Engineering an antibody Fv against formate dehydrogenase

The target is formate dehydrogenase from an Actinomycetes bacterium, possibly a single domain of it: MDISILTRMAGDIEKNIPVHEETYLRISEHLVKFWTPKMRSDFYQHVTSNRNDFSETLNKVVDELHAKANA

The starting Fv, numbered sequentially along each chain, is: VH: EVTLKESGPALVKPTQTLTLTCTFSGFSLSDDYGWVGWIRQPPGKALEWLANIDFDDDKYYNPSLKNRLTISKDTSKNQVVLTMTNMDPVDTATYYCARFEGMAYEVWGQGTMVTVSS VL: DIQMTQSPSSLSASVGDRVTITCLASEDVFYPLAWYQQKPGKAPKLLIYATDQLESGVPSRFSGSGSGTDYTLTISSLQPEDFATYYCQQNDDLLSTFGGGTKVEIK

The two are predicted to dock like this:
């Protein structure tokens, strides 16, 4: 799947979930259920290569996805 | 190639319990992603989602039917089973199983027609 | 849970017409929407996922758009093989909801 689509989807999910200190955990749990391992891996690589272009929340999301994949 | 096929009785009497089996190939429900769902369609009417079971063995049910539905899987047989209690003529429908892959139900079985009559 | 109201319930159109089908959600949908085509006697076929992404093999005359509560499927130039019923579908907290369907008939 095109990385621009994954980036837009993650931004839309963040925009529509109520703001909370642990919003990144709720987003990451959602992505584990709805995104394939490849989609999650591709998004992790893209965000970690471009961290300044993404929100603090989305940076935490990809770090959480990576931690879950390696647990 | 991913495929799914529904099987079960074509005719059920009112009050009986329906048991449907979805047999699939080309994927496994023991990986760390995805689920199989059941969707029904009464003749000439809209699609209605019934239940999902995912790779983590989490189960989700249509709230209006949850007291009548049970979903389970046997990953060694590549099967998902749906049980629906207290069948009524209004439950006459084609029943589909489908694989949810990422964003949508990407692959569907051909469906099986279930008729509920006395 | 989210209700999907699909309109119109049916329409008649000619080959070459532009067709627009609308789905309204009862509250904002945060997971991208899907569209399915179903021909008589057949299982539904995925057309569009992620609100606006064409599934492999789907002709470019199909397009999806929308956000929040308002979503549309557009067929830019209706073809004879597009005679079918169309359904939108969303997932809210892992619960699926389909729209009521739109039957497209040829005039």
């Amino acid at each position: 799947m095109d990385i621009s689509i994954l980036t837009r989807m993650a931004g839309d999910i963040e925009k529509n979930i109520p703001v909370h200190e642990e919003t990144y955990l709720r987003i990451s749990e959602h992505l584990v259920k709805f995104w394939t391992p490849k989609m999650r891996s591709d998004f992790y690589q893209h965000v970690t290569s471009n961290r300044n272009d993404f929100s603090e929340t989305l940076n935490k999301v990809v770090d959480e996805l990576h931690a879950k994949a390696n647990a | 190639e991913v495929t799914l096929k529904e099987s079960g009785p074509a005719l059920v009497k009112p009050t009986q319990t329906l048991t449907l089996t979805c047999t699939f190939s080309g994927f496994s429900l023991s990986d760390d992603y995805g689920w199989v769902g059941w969707i029904r369609q009464p003749p000439g009417k809209a699609l209605e989602w019934l239940a999902n079971i995912d790779f983590d063995d989490d189960k989700y049910y249509n709230p209006s039917l949850k007291n009548r539905l049970t979903i389970s899987k046997d990953t060694s047989k590549n099967q998902v089973v749906l049980t629906m209690t207290n069948m009524d003529p209004v439950d006459t429908a084609t029943y589909y199983c489908a694989r949810f892959e990422g964003m949508a139900y990407e692959v569907w079985g051909q469906g099986t027609m279930v008729t509920v009559s006395s | 849970d989210i209700q999907m109201t699909q309109s119109p319930s049916s329409l008649s159109a000619s080959v070459g017409d532009r067709v627009t089908i609308t789905c309204l959600a009862s509250e904002d949908v945060f997971y991208p929407l899907a569209w399915y085509q179903q021909k008589p006697g057949k299982a539904p076929k995925l057309l569009i996922y992620a609100t606006d992404q064409l599934e492999s093999g789907v002709p470019s005359r199909f397009s999806g758009s929308g956000s929040g509560t308002d979503y549309t499927l557009t067929i830019s130039s209706l073809q004879p093989e597009d005679f079918a019923t169309y359904y939108c579908q969303q997932n809210d907290d892992l619960l699926s909801t389909f729209g009521g369907g739109t039957k497209v008939e040829i005039k």

All structures and binding effects described here are computed, not measured.

The first design carries light-chain L94R and is predicted to perform worse than the starting Fv, our initial baseline. Leu94 rests against target Lys33 and Phe34, whereas the arginine cannot be placed reliably. A positive charge beside a lysine is probably a poor replacement for hydrophobic packing.

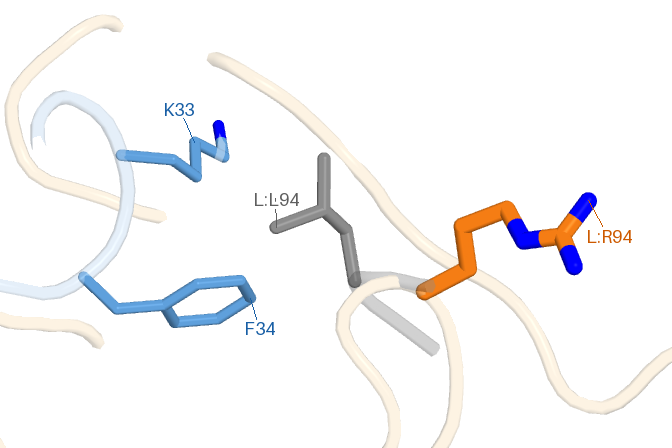
Light-chain L94R beside target Lys33 and Phe34, with the old side chain gray, the new one orange and target residues blue. Only one of the repeated predictions is pictured each time, with dashes for its possible hydrogen bonds; the text counts only contacts that most of the models share.

The light-chain P32S variant, modelled with the target, appears to be a weaker binder. Pro32 lies against target Met9, but the serine's position is uncertain. Proline may supply both a nonpolar surface and a stiffer loop.

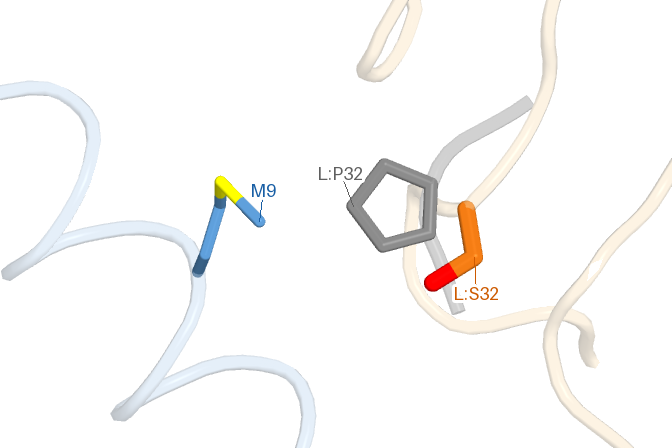
Light-chain P32S, overlaid on the baseline pose, near target Met9.

For heavy-chain D32Y, computed binding is weaker than the baseline's. Asp32 forms a salt bridge with target Arg40, which neutral tyrosine cannot reproduce. That loss is a plausible cause, although the variant yields no dependable geometry.

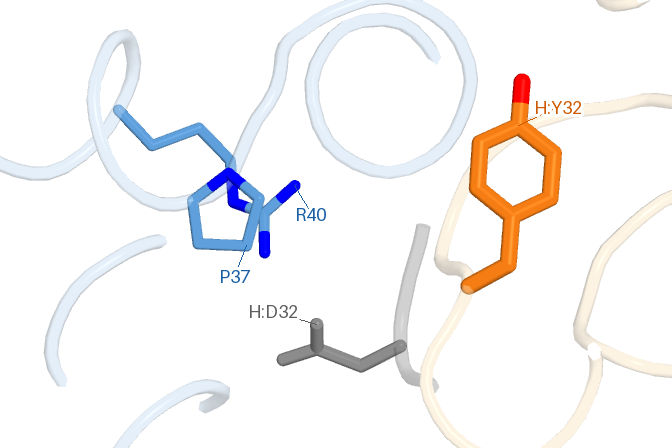
Heavy-chain D32Y, overlaid on the baseline pose, near target Pro37 and Arg40.

With light-chain D92N, the complex is expected to form more readily, and this design becomes the baseline. Asp92 has no persistent target contact, and Asn92 only grazes target His30, so the benefit may be indirect. In the light chain, Asp93 gains a backbone hydrogen bond to target His30 and Ala50 meets target Met9, while Tyr31 leaves that histidine. Heavy-chain Tyr33 and Met103 lose contact with target Trp35.

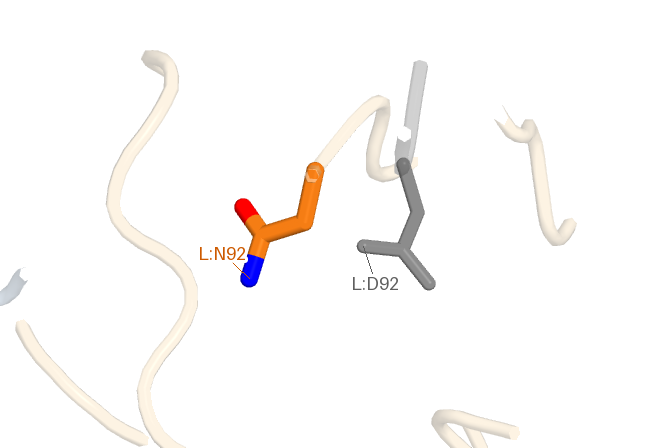
Light-chain D92N, with no target residue close enough to be drawn.

Light-chain D52W is predicted to bind better and is carried forward. Asp52 pairs with the charge of target Arg8, whereas Trp52 lies against both Arg8 and Ile5 of the target. Covering this helical surface with a broad ring is apparently worth more than the salt bridge. Heavy-chain Tyr33 also regains target Trp35, and light-chain Gly68 adds a backbone hydrogen bond to target Asn16.

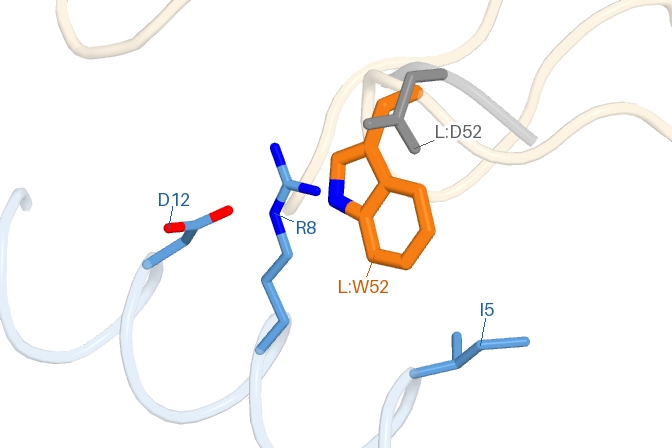
Light-chain D52W with target Ile5, Arg8 and Asp12.

Against the target, light-chain F30Y is predicted to perform worse than the baseline. Phe30 contacts target Asn16, Ile17, Arg26 and His30. Tyr30 exchanges the arginine for target Ile13 and hydrogen-bonds to the histidine, but a backbone hydrogen bond between heavy-chain Gly102 and target Phe34 disappears. Accommodating the hydroxyl may cost more than its new bond returns.

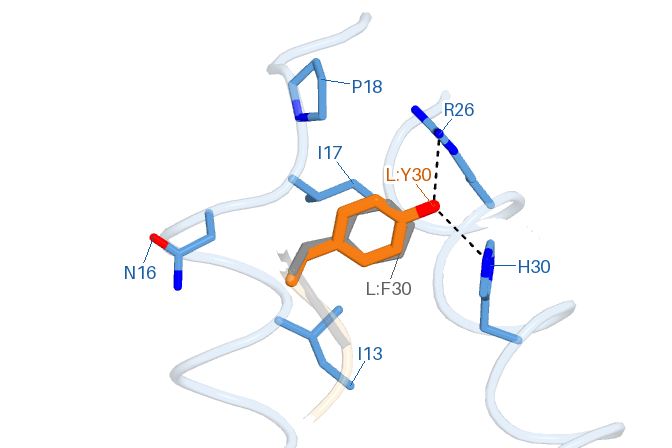
Light-chain F30Y among target Ile13, Asn16, Ile17, Arg26 and His30.

Modelled in the complex, light-chain D93I seems a weaker binder. Asp93 makes a salt bridge with target Arg26 and hydrogen-bonds to target His30 through both side chain and backbone. Isoleucine keeps only the backbone bond, and light-chain Phe30 loses target Arg26. A new contact between heavy-chain Asp32 and target Pro37 apparently cannot compensate.

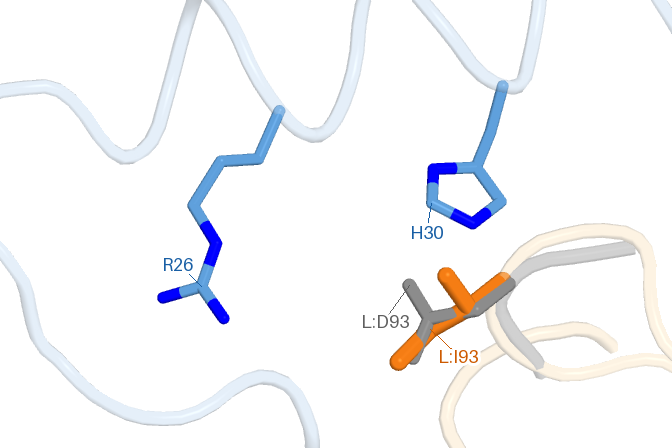
Light-chain D93I beside target Arg26 and His30.

For light-chain D28Q, computed binding is on par with the baseline, which is retained. Both side chains merely brush target Asn16, suggesting that this position contributes little.

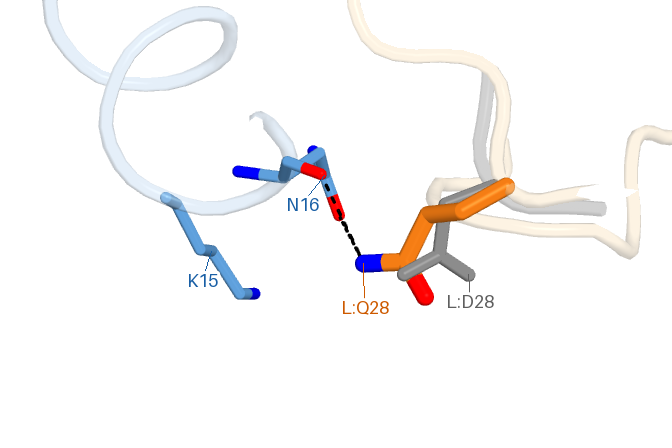
Light-chain D28Q near target Lys15 and Asn16.

If the binder takes light-chain D93S, its complex is expected to form less readily. Serine keeps none of the aspartate's bonds to target Arg26 and His30, and light-chain Phe30 again loses that arginine. Since a polar and a nonpolar replacement both fall short, the carboxylate itself probably matters.

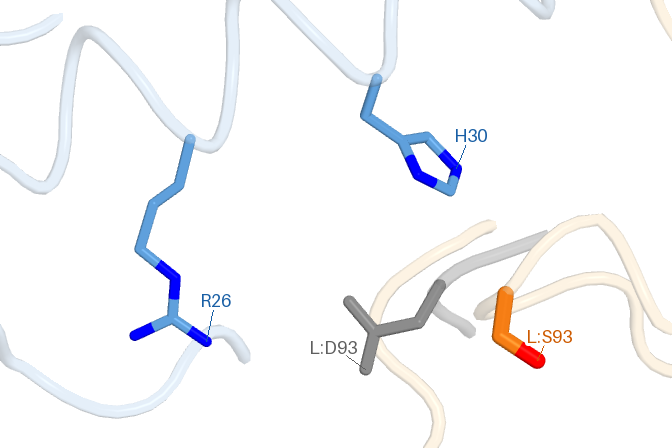
Light-chain D93S beside target Arg26 and His30.

The light-chain N92S design is predicted to bind worse. Serine, like asparagine, only skims target His30, so the contacts do not explain the difference. Serine is also neutral, which suggests that asparagine's advantage over aspartate involves more than removing a charge.

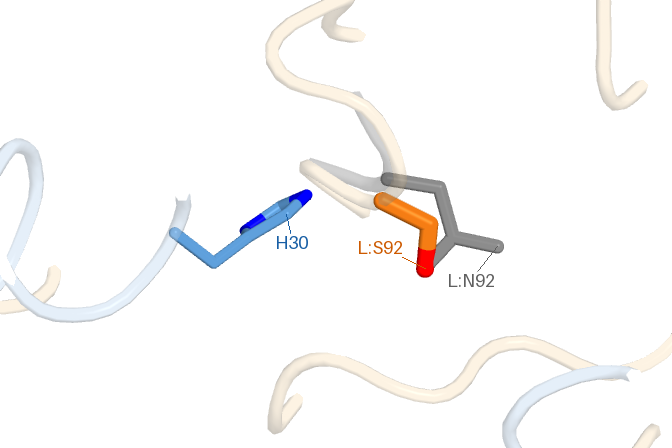
Light-chain N92S near target His30.

The framework substitution light-chain Y49A is predicted to perform far worse than the baseline. Tyr49 rests on target Met1, while alanine has no lasting target contact. The penalty is large for this loss alone, and the ring may also support the neighboring binding loops.

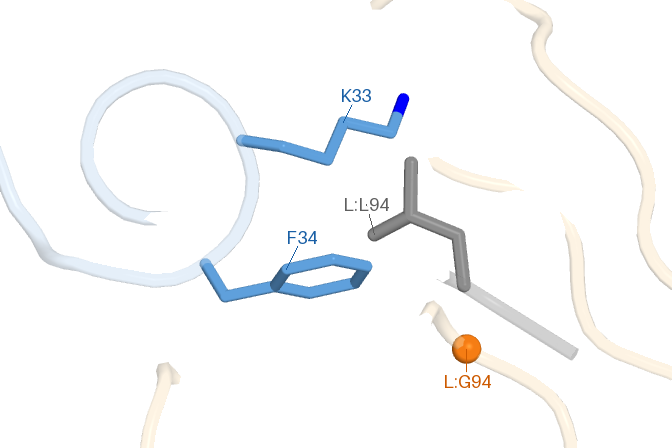
Light-chain Y49A with target Met1 and Ile5.

The light-chain Y31E variant is modelled as a far weaker binder. Tyr31 sits against target Ile13 and Phe34, but no reliable placement emerges for glutamate. The likely difficulty is replacing an aromatic ring with a charge on a hydrophobic surface.

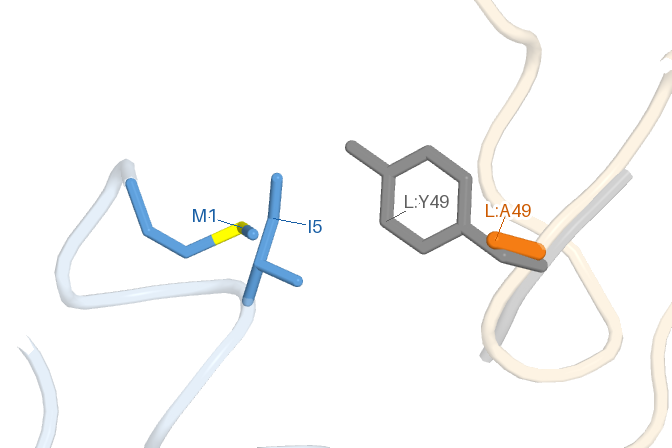
Light-chain Y31E among target Met9, Ile13, His30, Phe34 and Trp35.

For light-chain A50I, computed binding is weaker than the baseline's. Either residue touches target Met9, but with isoleucine, light-chain Gln53 leaves target Ile5 and heavy-chain Gly102 loses its backbone bond to target Phe34. The branched side chain may push the partners out of register.

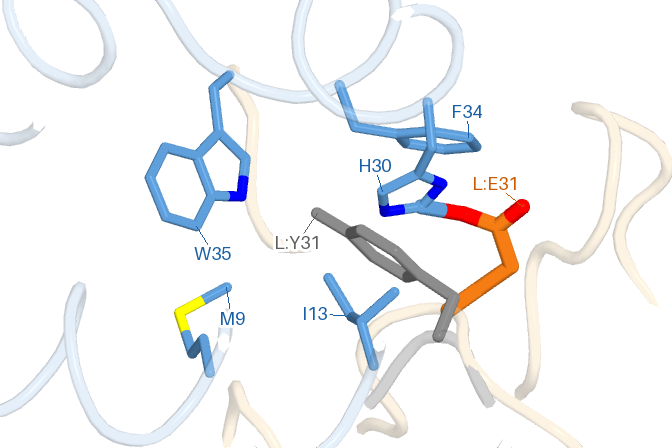
Light-chain A50I with target Ile5 and Met9.

With heavy-chain Y33H, the complex is expected to form more readily, and the substitution joins the baseline. Histidine preserves tyrosine's packing against target Trp35, Thr36 and Pro37, adds target Lys33, and hydrogen-bonds to the target backbone at Lys33 and Trp35. The smaller ring, with its polar nitrogens, seems well matched to this stretch. The gain comes despite losing the bond from heavy-chain Gly102 to target Phe34 and the contact of light-chain Tyr49 with target Met1, so neither appears indispensable.

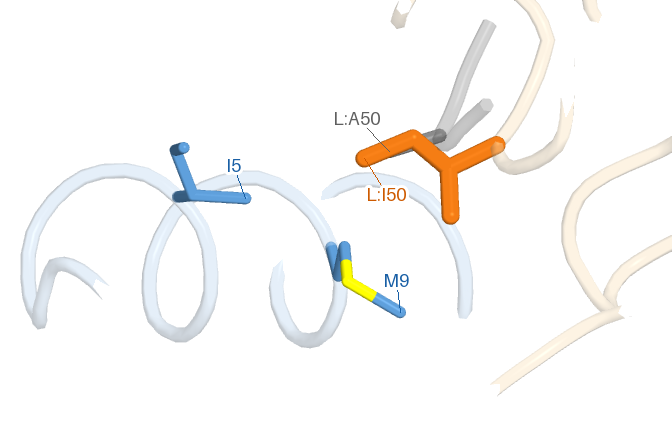
Heavy-chain Y33H beside target Lys33, Trp35, Thr36 and Pro37.

Heavy-chain M103W is predicted to bind worse. Met103 nestles among target Met1, Met9 and Met39. Tryptophan keeps these partners and adds target Ile5 and Leu6, so contacts alone do not explain the result. Flexible methionine may fit this patch with less strain than a rigid ring.

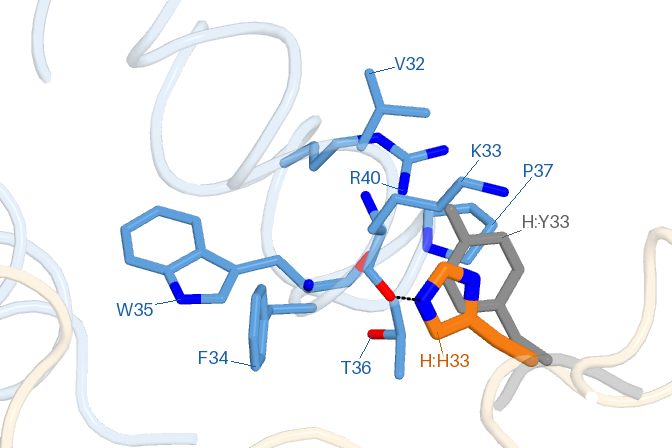
Heavy-chain M103W among target Met1, Ile5, Leu6, Met9 and Met39.



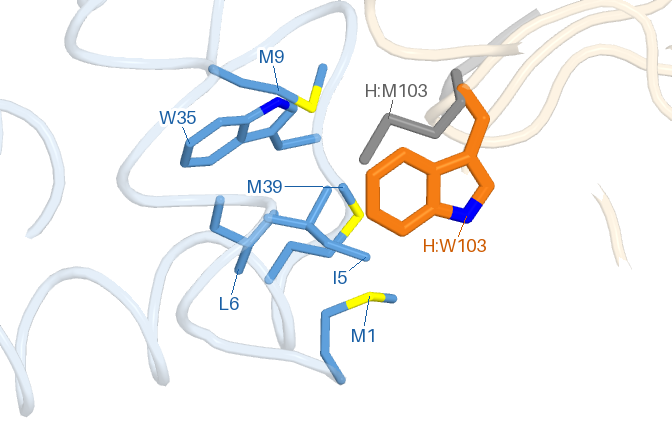
A close-up of heavy-chain M103W with target Met1, Met9, Trp35 and Met39.

The best design combines light-chain D92N and D52W with heavy-chain Y33H. Its interface is modelled with confidence, and it is predicted to bind far better than the starting Fv.

Its sequence is: VH: EVTLKESGPALVKPTQTLTLTCTFSGFSLSDDHGWVGWIRQPPGKALEWLANIDFDDDKYYNPSLKNRLTISKDTSKNQVVLTMTNMDPVDTATYYCARFEGMAYEVWGQGTMVTVSS VL: DIQMTQSPSSLSASVGDRVTITCLASEDVFYPLAWYQQKPGKAPKLLIYATWQLESGVPSRFSGSGSGTDYTLTISSLQPEDFATYYCQQNNDLLSTFGGGTKVEIK

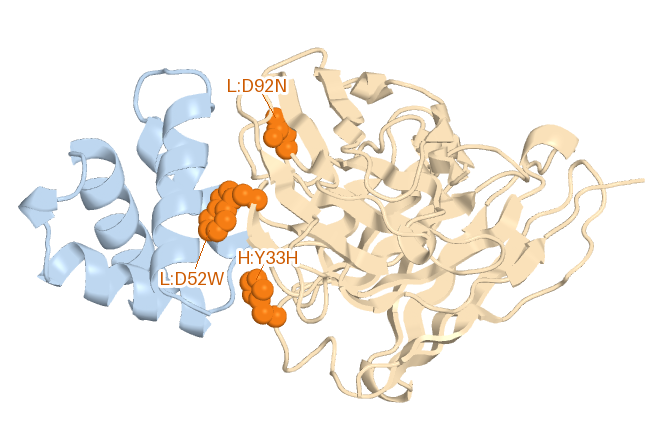
The final complex, with the target pale blue, the binder pale orange and the substituted side chains as orange spheres.

The predictions favor nonpolar coverage of target Met9, Ile13 and Phe34, supplied by light-chain Tyr31, Pro32 and Leu94 and heavy-chain Trp35, Phe100 and Met103. In the light chain, they also favor a broad ring at position 52, phenylalanine at 30, tyrosine at 49, a small residue at 50 and asparagine at 92. Polar groups do best with specific partners: light-chain Asp93 with target Arg26 and His30, and heavy-chain His33 with the target backbone. Heavy-chain Asp54 and Asp58 pair with target Lys33, although neither is tested by substitution.

The predictions argue most strongly against stripping the side chain at light-chain 49 or 94, or putting an acid at light-chain 31. They also disfavor arginine at light-chain 94, tyrosine in place of heavy-chain Asp32, and extra bulk at light-chain 30 and 50 or heavy-chain 103, even where that bulk adds contacts.